# Fitting a helical minibinder to the loops of a Myxococcota hydrolase

The site on this alpha/beta hydrolase family protein from Myxococcota posed a problem of mixed chemistry. Its loops placed aromatic rings and prolines beside acidic and basic side chains, so a 64-residue minibinder had to cover nonpolar surface while accommodating both kinds of charge.

Target sequence: MPRLLVVPRWAGTPRSDYYPWLVDALAAAPGRPLDPVVVADLPNPGTPRLDTWPPAIARLLGDDPAVLQDTFVLGHSVGCQAALHALAALPAGARVAGMLAVAGWWTVDEPWPTILPWQDNLPDLERVRAAVPRLTVLLTDGDPFTRDYHANAALWRGRLGAEVEVVPGARHFNAAQEPAVLAALLRLASA

Starting binder: MIDIKKMKNFSEYMEVFQEVFPGDDEKIFEMLMAYFDLRSAGLKPSSPEMQQKIQEKIDELLKQ

Predicted structure:
């Protein structure tokens, strides 16, 4: 059965937001559609760097094509960008089963110094397209960091052919339980 | 104590959050959420209401 790797948001740890609840919900789901579930514990969560987060994610992914083909990735906020950089660095011909990008962005309304590099340094989009055959993005209207989701939705669709879903009232997806995330993930894994 | 009443832009607020909560990424994240919620409600960084509400949140988190 496929595994899941969760890549957290800025300042996120395995204990943040919905991550612990998601792990428990997936373990209890009928047929355990994703097993194991790992939430990445990335270095210096308040200082996500292009030279630390993507290599750490790549180490968790490994380089075995058979294992990668049975891997789903969930990114959250900047974790989406970090995951894309790691996926772009996979060996040629390697691919994951799919990715869910929660509160994903290409730009934020008012970036700060530890976010700016992620806006200014795109992953290799051609490599990402080759590595990620299925990509769903969850956005919401009124996300505090990206208030108007339409610009980012257009970029996700245009750059990576993503399927964008809008979840009402989710803010930055920081609740202790995020049922819309679980539902989207299960849809992605069942296809 | 840092005087929030003089803040004009986001960059100055971020410097304050990092100074008040040094190395506490979770509290800094809570301050960012509070800042951007107020921005979404239409408050400008230099408005007295913005400054007062941010100071109240700082005081709340310092009591924890």
């Amino acid at each position: 059965m496929p595994r899941l790797l969760v890549v957290p948001r800025w300042a996120g740890t395995p204990r943040s937001d919905y991550y612990p609840w998601l792990v428990d919900a997936l373990a209890a789901a009928p047929g355990r559609p994703l097993d194991p579930v790992v939430v990445a514990d990335l270095p210096n969560p308040g200082t996500p760097r292009l030279d630390t987060w993507p290599p750490a994610i790549a180490r968790l992914l490994g380089d075995d094509p058979a294992v990668l083909q049975d891997t789903f990735v969930l990114g959250h906020s900047v974790g989406c960008q970090a995951a894309l950089h790691a996926l772009a660095a996979l060996p040629a011909g390697a691919r994951v089963a799919g990715m869910l990008a929660v509160a994903g962005w290409w730009t934020v309304d008012e970036p700060w110094p530890t976010i700016l590099p992620w806006q200014d340094n795109l992953p290799d989009l051609e490599r990402v397209r080759a590595a990620v055959p299925r990509l769903t993005v969850l956005l919401t209207d009124g996300d505090p960091f990206t208030r108007d989701y339409h610009a980012n939705a257009a970029l996700w669709r245009g750059r990576l052919g993503a399927e964008v879903e809008v979840v009402p009232g989710a803010r930055h997806f920081n609740a202790a339980q995020e049922p819309a995330v679980l539902a989207a993930l299960l849809r992605l894994a069942s296809a | 104590m840092i005087d929030i009443k003089k803040m004009k832009n986001f960059s100055e607020y971020m410097e304050v959050f990092q100074e008040v909560f040094p190395g506490d990424d979770e509290k800094i994240f809570e301050m960012l959420m509070a800042y951007f919620d107020l921005r979404s409600a239409g408050l400008k960084p230099s408005s007295p209401e913005m400054q007062q509400k941010i100071q109240e949140k700082i005081d709340e988190l310092l009591k924890q």

All structures and effects on binding reported here came from computation, not experiment. Each design was built on, and compared with, the best one so far, called the working design.

## L32Y/Y35W/R39Y

These mutations all fell on the binder's second helix. Leu32 had packed against target Trp10, Trp112 and Phe145, while Tyr35 hydrogen-bonded to target Glu110 and Arg39 formed a salt bridge with it. Owing to the three changes, the modelled complex weakened, and they were dropped.

Tyr39 still hydrogen-bonded to Glu110, but Trp35 merely rested against it, and both Tyr32 and binder Phe29 lost touch with Phe145. The missing charge pair and the poorer cover of that ring were both plausible causes.

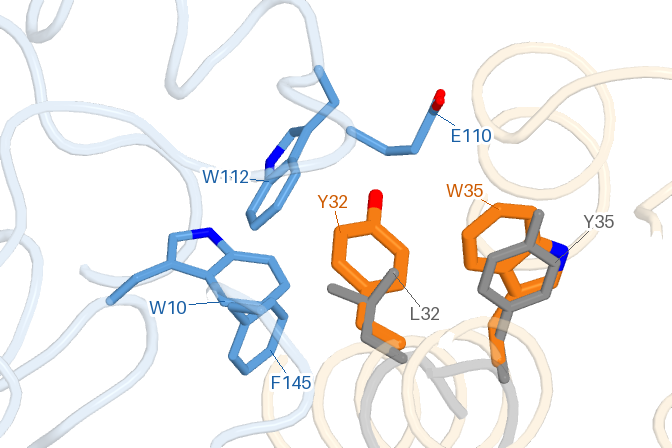
L32Y and Y35W near target Trp10, Glu110, Trp112 and Phe145, with old side chains gray, new ones orange and target residues blue. These views use one predicted model apiece and draw its polar contacts as dashes; the discussion ignores those that don't recur across predictions.

## F10H/E26L/F36L

Binder Phe10, on the first helix, had lain against target Glu110 and Trp112. On the second helix, Glu26 had paired with target Arg9, and Phe36 had touched target Glu110, Pro144 and Phe145. Per the model, F10H/E26L/F36L probably impaired recognition severely, so the starting design stayed.

His10 added hydrogen bonds to the target backbone, but Leu26 only grazed Arg9 and Leu36 no longer reached Glu110. The broken salt bridge may have contributed, although no single mutation could be blamed.

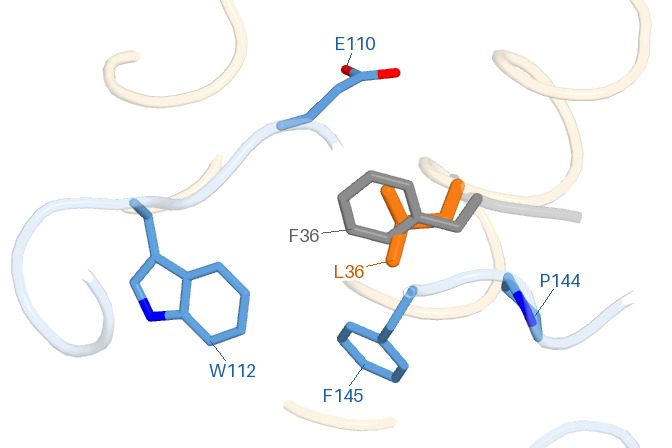
F36L beside target Glu110, Trp112, Pro144 and Phe145.

## F36A

This mutation removed the ring that binder Phe36 had set against target Glu110, Pro144 and Phe145. The F36A variant gained predicted affinity and became the working design.

Alanine still touched Pro144 and Phe145, and binder Tyr35 now packed against Glu110. A methyl group apparently sufficed here, perhaps letting the helix settle more comfortably against the loops.

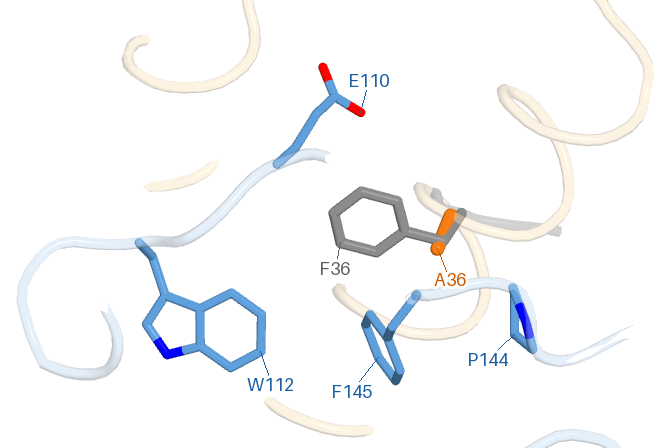
F36A beside target Glu110, Trp112, Pro144 and Phe145.

## F10H

Binder Phe10, which had contacted target Glu110 and Trp112, was now changed alone. The computed binding call for F10H was essentially unchanged, and phenylalanine stayed.

Histidine kept Glu110, lost Trp112 and hydrogen-bonded to the backbone of target Pro111, in what looked like an even trade. This suggested that the earlier F10H/E26L/F36L loss arose elsewhere, though the background now differed.

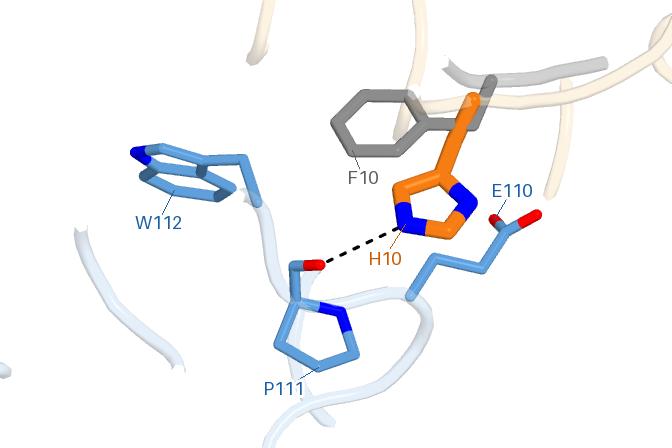
F10H beside target Glu110, Pro111 and Trp112.

## D37E

Binder Asp37, on the second helix, had formed a salt bridge with target Arg171. Owing to D37E, the predicted complex strengthened, and the mutation was carried forward.

Glutamate preserved the bridge and also lay against target Pro144. Its extra methylene probably supplied the reach to add packing without giving up the charge pair.

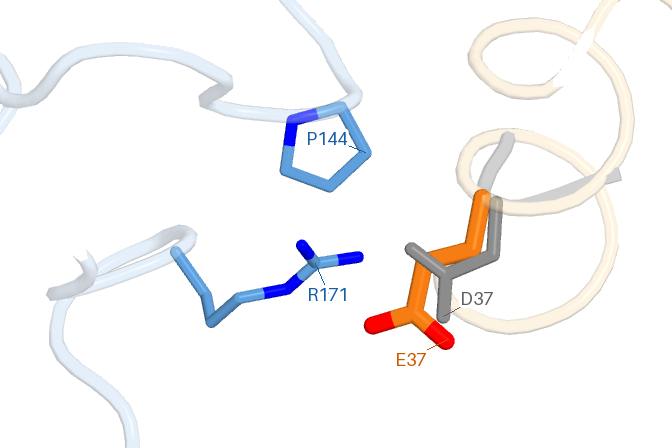
D37E with target Pro144 and Arg171.

## E37W

Tryptophan next replaced binder Glu37, which had touched target Pro144 and paired with target Arg171. Per the model, E37W probably left recognition intact, and glutamate was retained.

Trp37 packed against Arg171, while both it and binder Met33 were out of contact with Pro144. An indole can associate favorably with arginine, which may have offset the lost bridge. A negative charge thus seemed optional here.

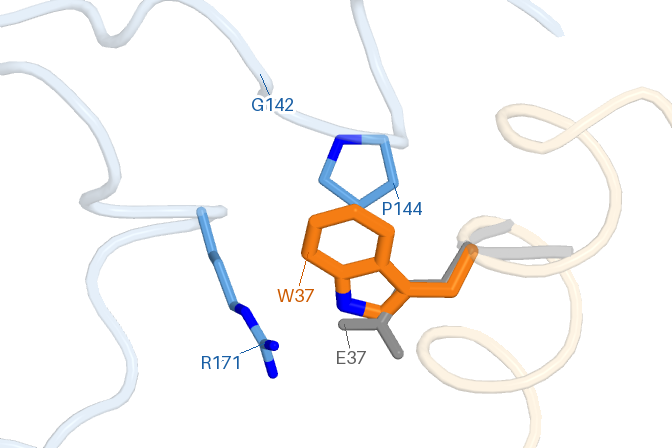
E37W near target Gly142, Pro144 and Arg171.

## I28L

Binder Ile28, early in the second helix, had leaned on target Trp10. The I28L variant kept about the same predicted affinity and was not adopted.

Leucine made the same contact, suggesting that the tryptophan accepted either branching pattern in an aliphatic neighbor of this size.

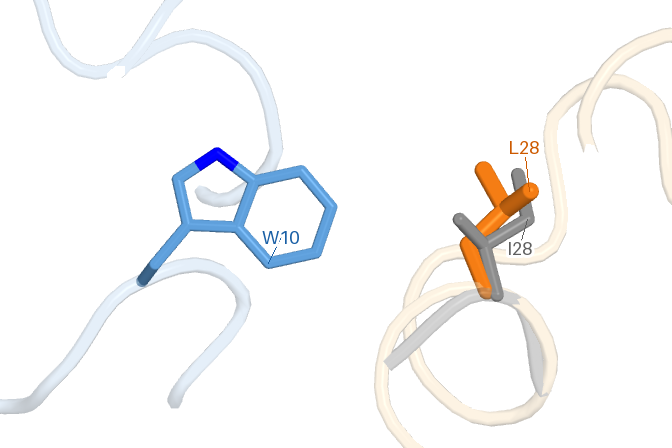
I28L against target Trp10.

## M7L/D25P/M33L

Binder Met7 sat in a loop without a lasting target contact. Asp25, near the start of the second helix, had hydrogen-bonded to the backbone of target Gly46, and Met33 had touched target Pro144, Phe145 and His172. The computed binding call improved, and all three mutations entered the working design.

Leu7 remained off the interface, and Pro25 packed against target Ala11 and Gly46. Leu33 touched only Phe145, while binder Phe29 gained target His172. Proline suits the first turn of a helix, and the shorter leucine may have made room for Phe29, but the credit could not be divided.

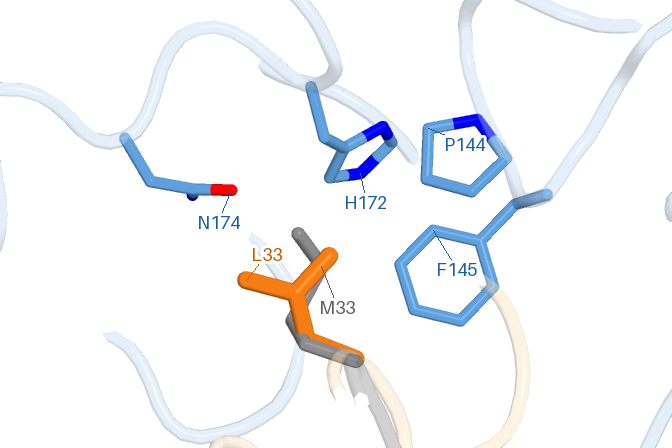
M33L near target Pro144, Phe145, His172 and Asn174.

## M1G/E19Q/S40A

Binder Met1, at the terminus, and Glu19, on the first helix, had no persistent target contacts. Ser40, on the second helix, had touched target Pro144 and Arg147. With M1G/E19Q/S40A, the modelled complex held as before, and the set was left out.

Ala40 kept both contacts, and the other two residues stayed clear of the target. The serine hydroxyl appeared dispensable.

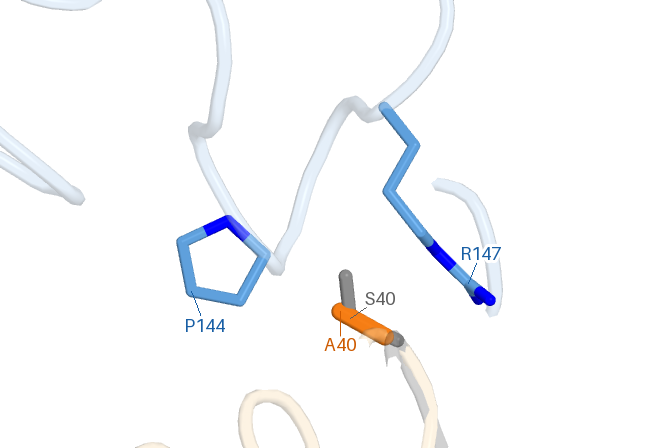
S40A beside target Pro144 and Arg147.

## F10I/E26R/Y35R

Binder Phe10 had touched target Glu110 and Trp112, and Tyr35 had hydrogen-bonded to Glu110. Binder Glu26 had paired with target Arg9 while lying near the like charge of target Asp17. Per the model, F10I/E26R/Y35R probably left recognition much as it was, and the working design stood.

Ile10 preserved both contacts, Arg26 only brushed target Ala11, and Arg35 formed a salt bridge with Glu110. The new bridge, or relief from Asp17, may have balanced the losses. Pairing with Arg9 was evidently not required in this combination.

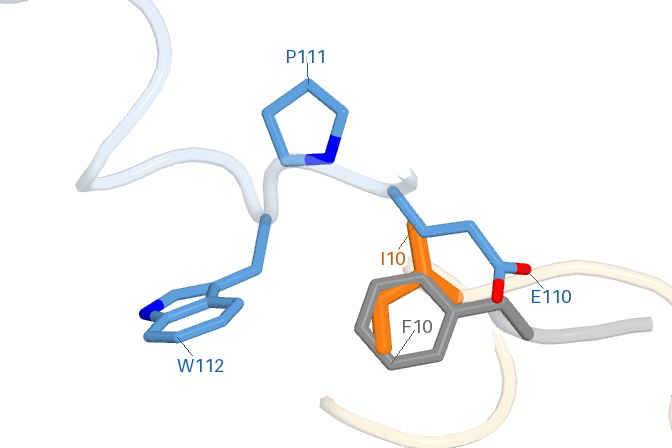
F10I near target Glu110, Pro111 and Trp112.

## E26R/I28M/F29L

Binder Glu26 had bridged to target Arg9, and Ile28 had touched target Trp10. Binder Phe29 had spanned target Arg9, Trp10, Phe145, His172 and Asn174. The E26R/I28M/F29L variant lost much of its predicted affinity and was discarded.

Arg26 found no stable partner, Met28 kept Trp10, and Leu29 reached only Arg9 and Trp10. Because E26R had been tolerated in another combination, suspicion fell mainly on the missing ring at position 29, which had linked several loops. F29L was not tested alone.

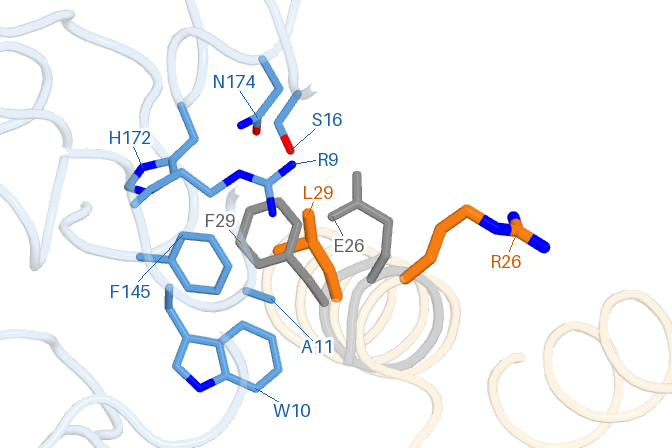
F29L and E26R near target Arg9, Trp10, Ala11, Ser16, Phe145, His172 and Asn174.

## I2A

Binder Ile2 lay in the terminal loop and had no regular contact with the target. The computed binding call for I2A was about level with the working design, which was kept.

Alanine made no contact either, consistent with a position outside the interface.

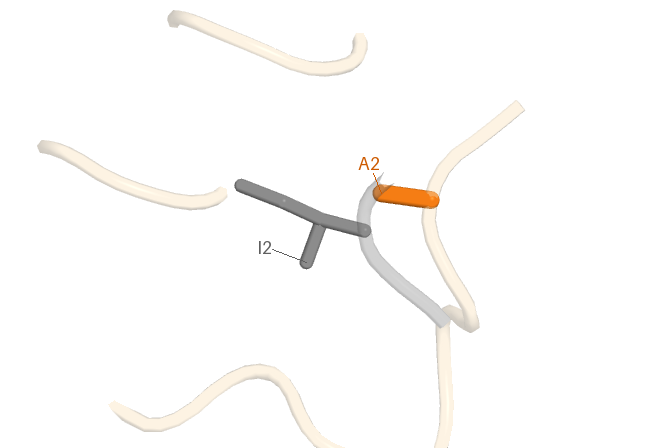
I2A, with no target residue close enough to be drawn.

## M14F

Binder Met14, on the first helix, had packed against target Trp112. After M14F, the predicted complex was about as strong as before, and methionine stayed.

Phenylalanine touched both Trp112 and target Pro113. Either hydrophobic side chain seemed adequate, and the added contact brought no clear benefit.

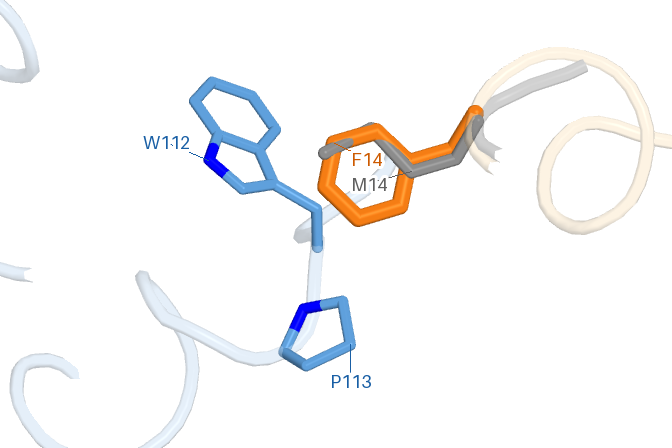
M14F against target Trp112 and Pro113.

## L33W/E37A/R39K

Binder Leu33 had touched target Phe145, Glu37 had engaged target Pro144 and Arg171, and Arg39 had paired with target Glu110. Per the model, L33W/E37A/R39K probably impaired recognition greatly, and the set was rejected.

Trp33 kept Phe145, reached Arg171 and hydrogen-bonded to target Asn174, and Lys39 preserved its salt bridge. Ala37, however, lost Arg171 and scarcely met Pro144. Binder Ser40 also lost target Arg147, and Tyr35 no longer packed on Glu110. Shortening residue 37 may have been costly, or the bulky indole may have shifted the helix.

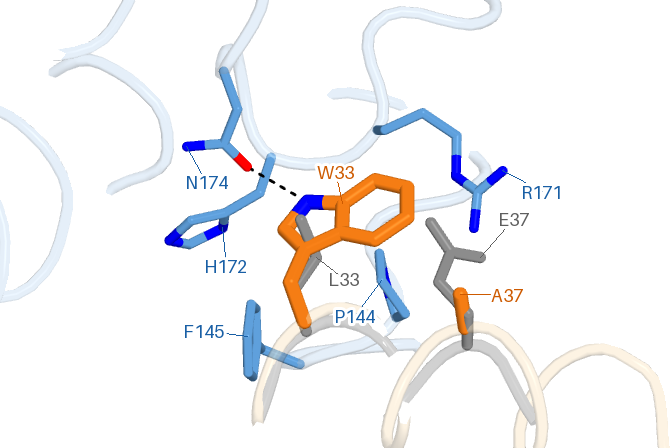
L33W and E37A near target Pro144, Phe145, Arg171, His172 and Asn174.

## F29Y/E30Q/A36H

Binder Phe29 had contacted target Arg9, Trp10, Phe145, His172 and Asn174, whereas Glu30 had no settled partner. Binder Ala36 had touched target Pro144 and Phe145. The F29Y/E30Q/A36H variant roughly kept its predicted affinity and was not carried forward.

Tyr29 lost His172 but held the other contacts and hydrogen-bonded to Asn174, and Gln30 stayed free. His36 added packing on target Trp112 and hydrogen bonds to the backbone of target Asp109 and Glu110. Those bonds may have paid for its bulk, so size alone did not seem to govern position 36.

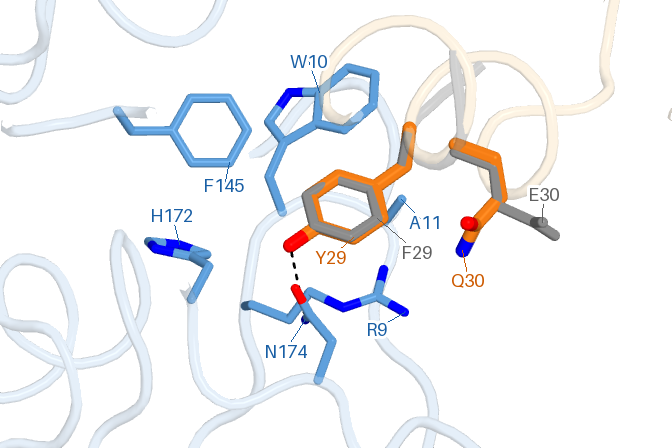
F29Y and E30Q near target Arg9, Trp10, Ala11, Phe145, His172 and Asn174.

## I28W

Binder Ile28, which had rested on target Trp10, was enlarged to tryptophan. The computed binding call for I28W weakened, so isoleucine stayed.

Trp28 kept Trp10 and added target Gly46, and binder Met14 also reached Trp10. These contacts did not explain the loss, though a large, rigid ring may have fitted less easily than isoleucine or leucine.

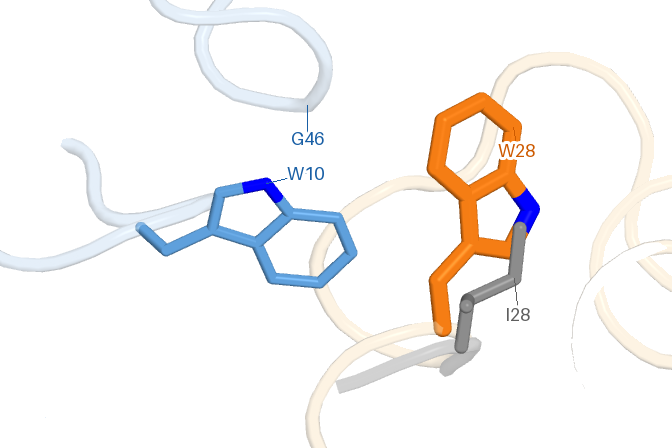
I28W beside target Trp10 and Gly46.

## The resulting binder

The best design carried M7L/D25P/M33L/F36A/D37E. Its predicted binding was far better than that of the start, and its interface was modelled with confidence.

Final sequence: MIDIKKLKNFSEYMEVFQEVFPGDPEKIFEMLLAYAELRSAGLKPSSPEMQQKIQEKIDELLKQ

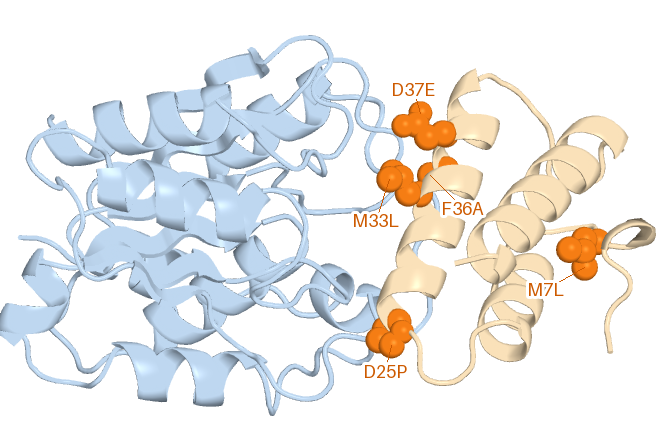
The whole final complex, with the target pale blue, the binder pale orange and side chains that differ from the start as orange spheres.

## What the predictions favor at this site

The second helix carried most of the interface. The predictions favored an aromatic ring at binder position 29, spanning target Arg9, Trp10 and Phe145, with medium aliphatic residues at 28, 32 and 33 covering the target's rings. Alanine was preferred to phenylalanine at 36, and proline at 25 belonged to a favorable combination. On the first helix, positions 10 and 14 accepted varied side chains near target Trp112.

Around this core, position 37 did best with a side chain long enough to engage target Arg171 and add packing, either glutamate or tryptophan. Tyr35 and Arg39 supplied polar partners for target Glu110, a small residue sufficed at 40, and Glu26 paired with target Arg9 but was replaceable in one setting.

The predictions argued against tryptophan at 28. Less certainly, since the mutations came in groups, they also argued against leucine at 26 or 29, alanine at 37, tryptophan at 33, and placing larger or new aromatics at 32, 35 and 39 together. Added contacts alone were a poor guide to predicted binding.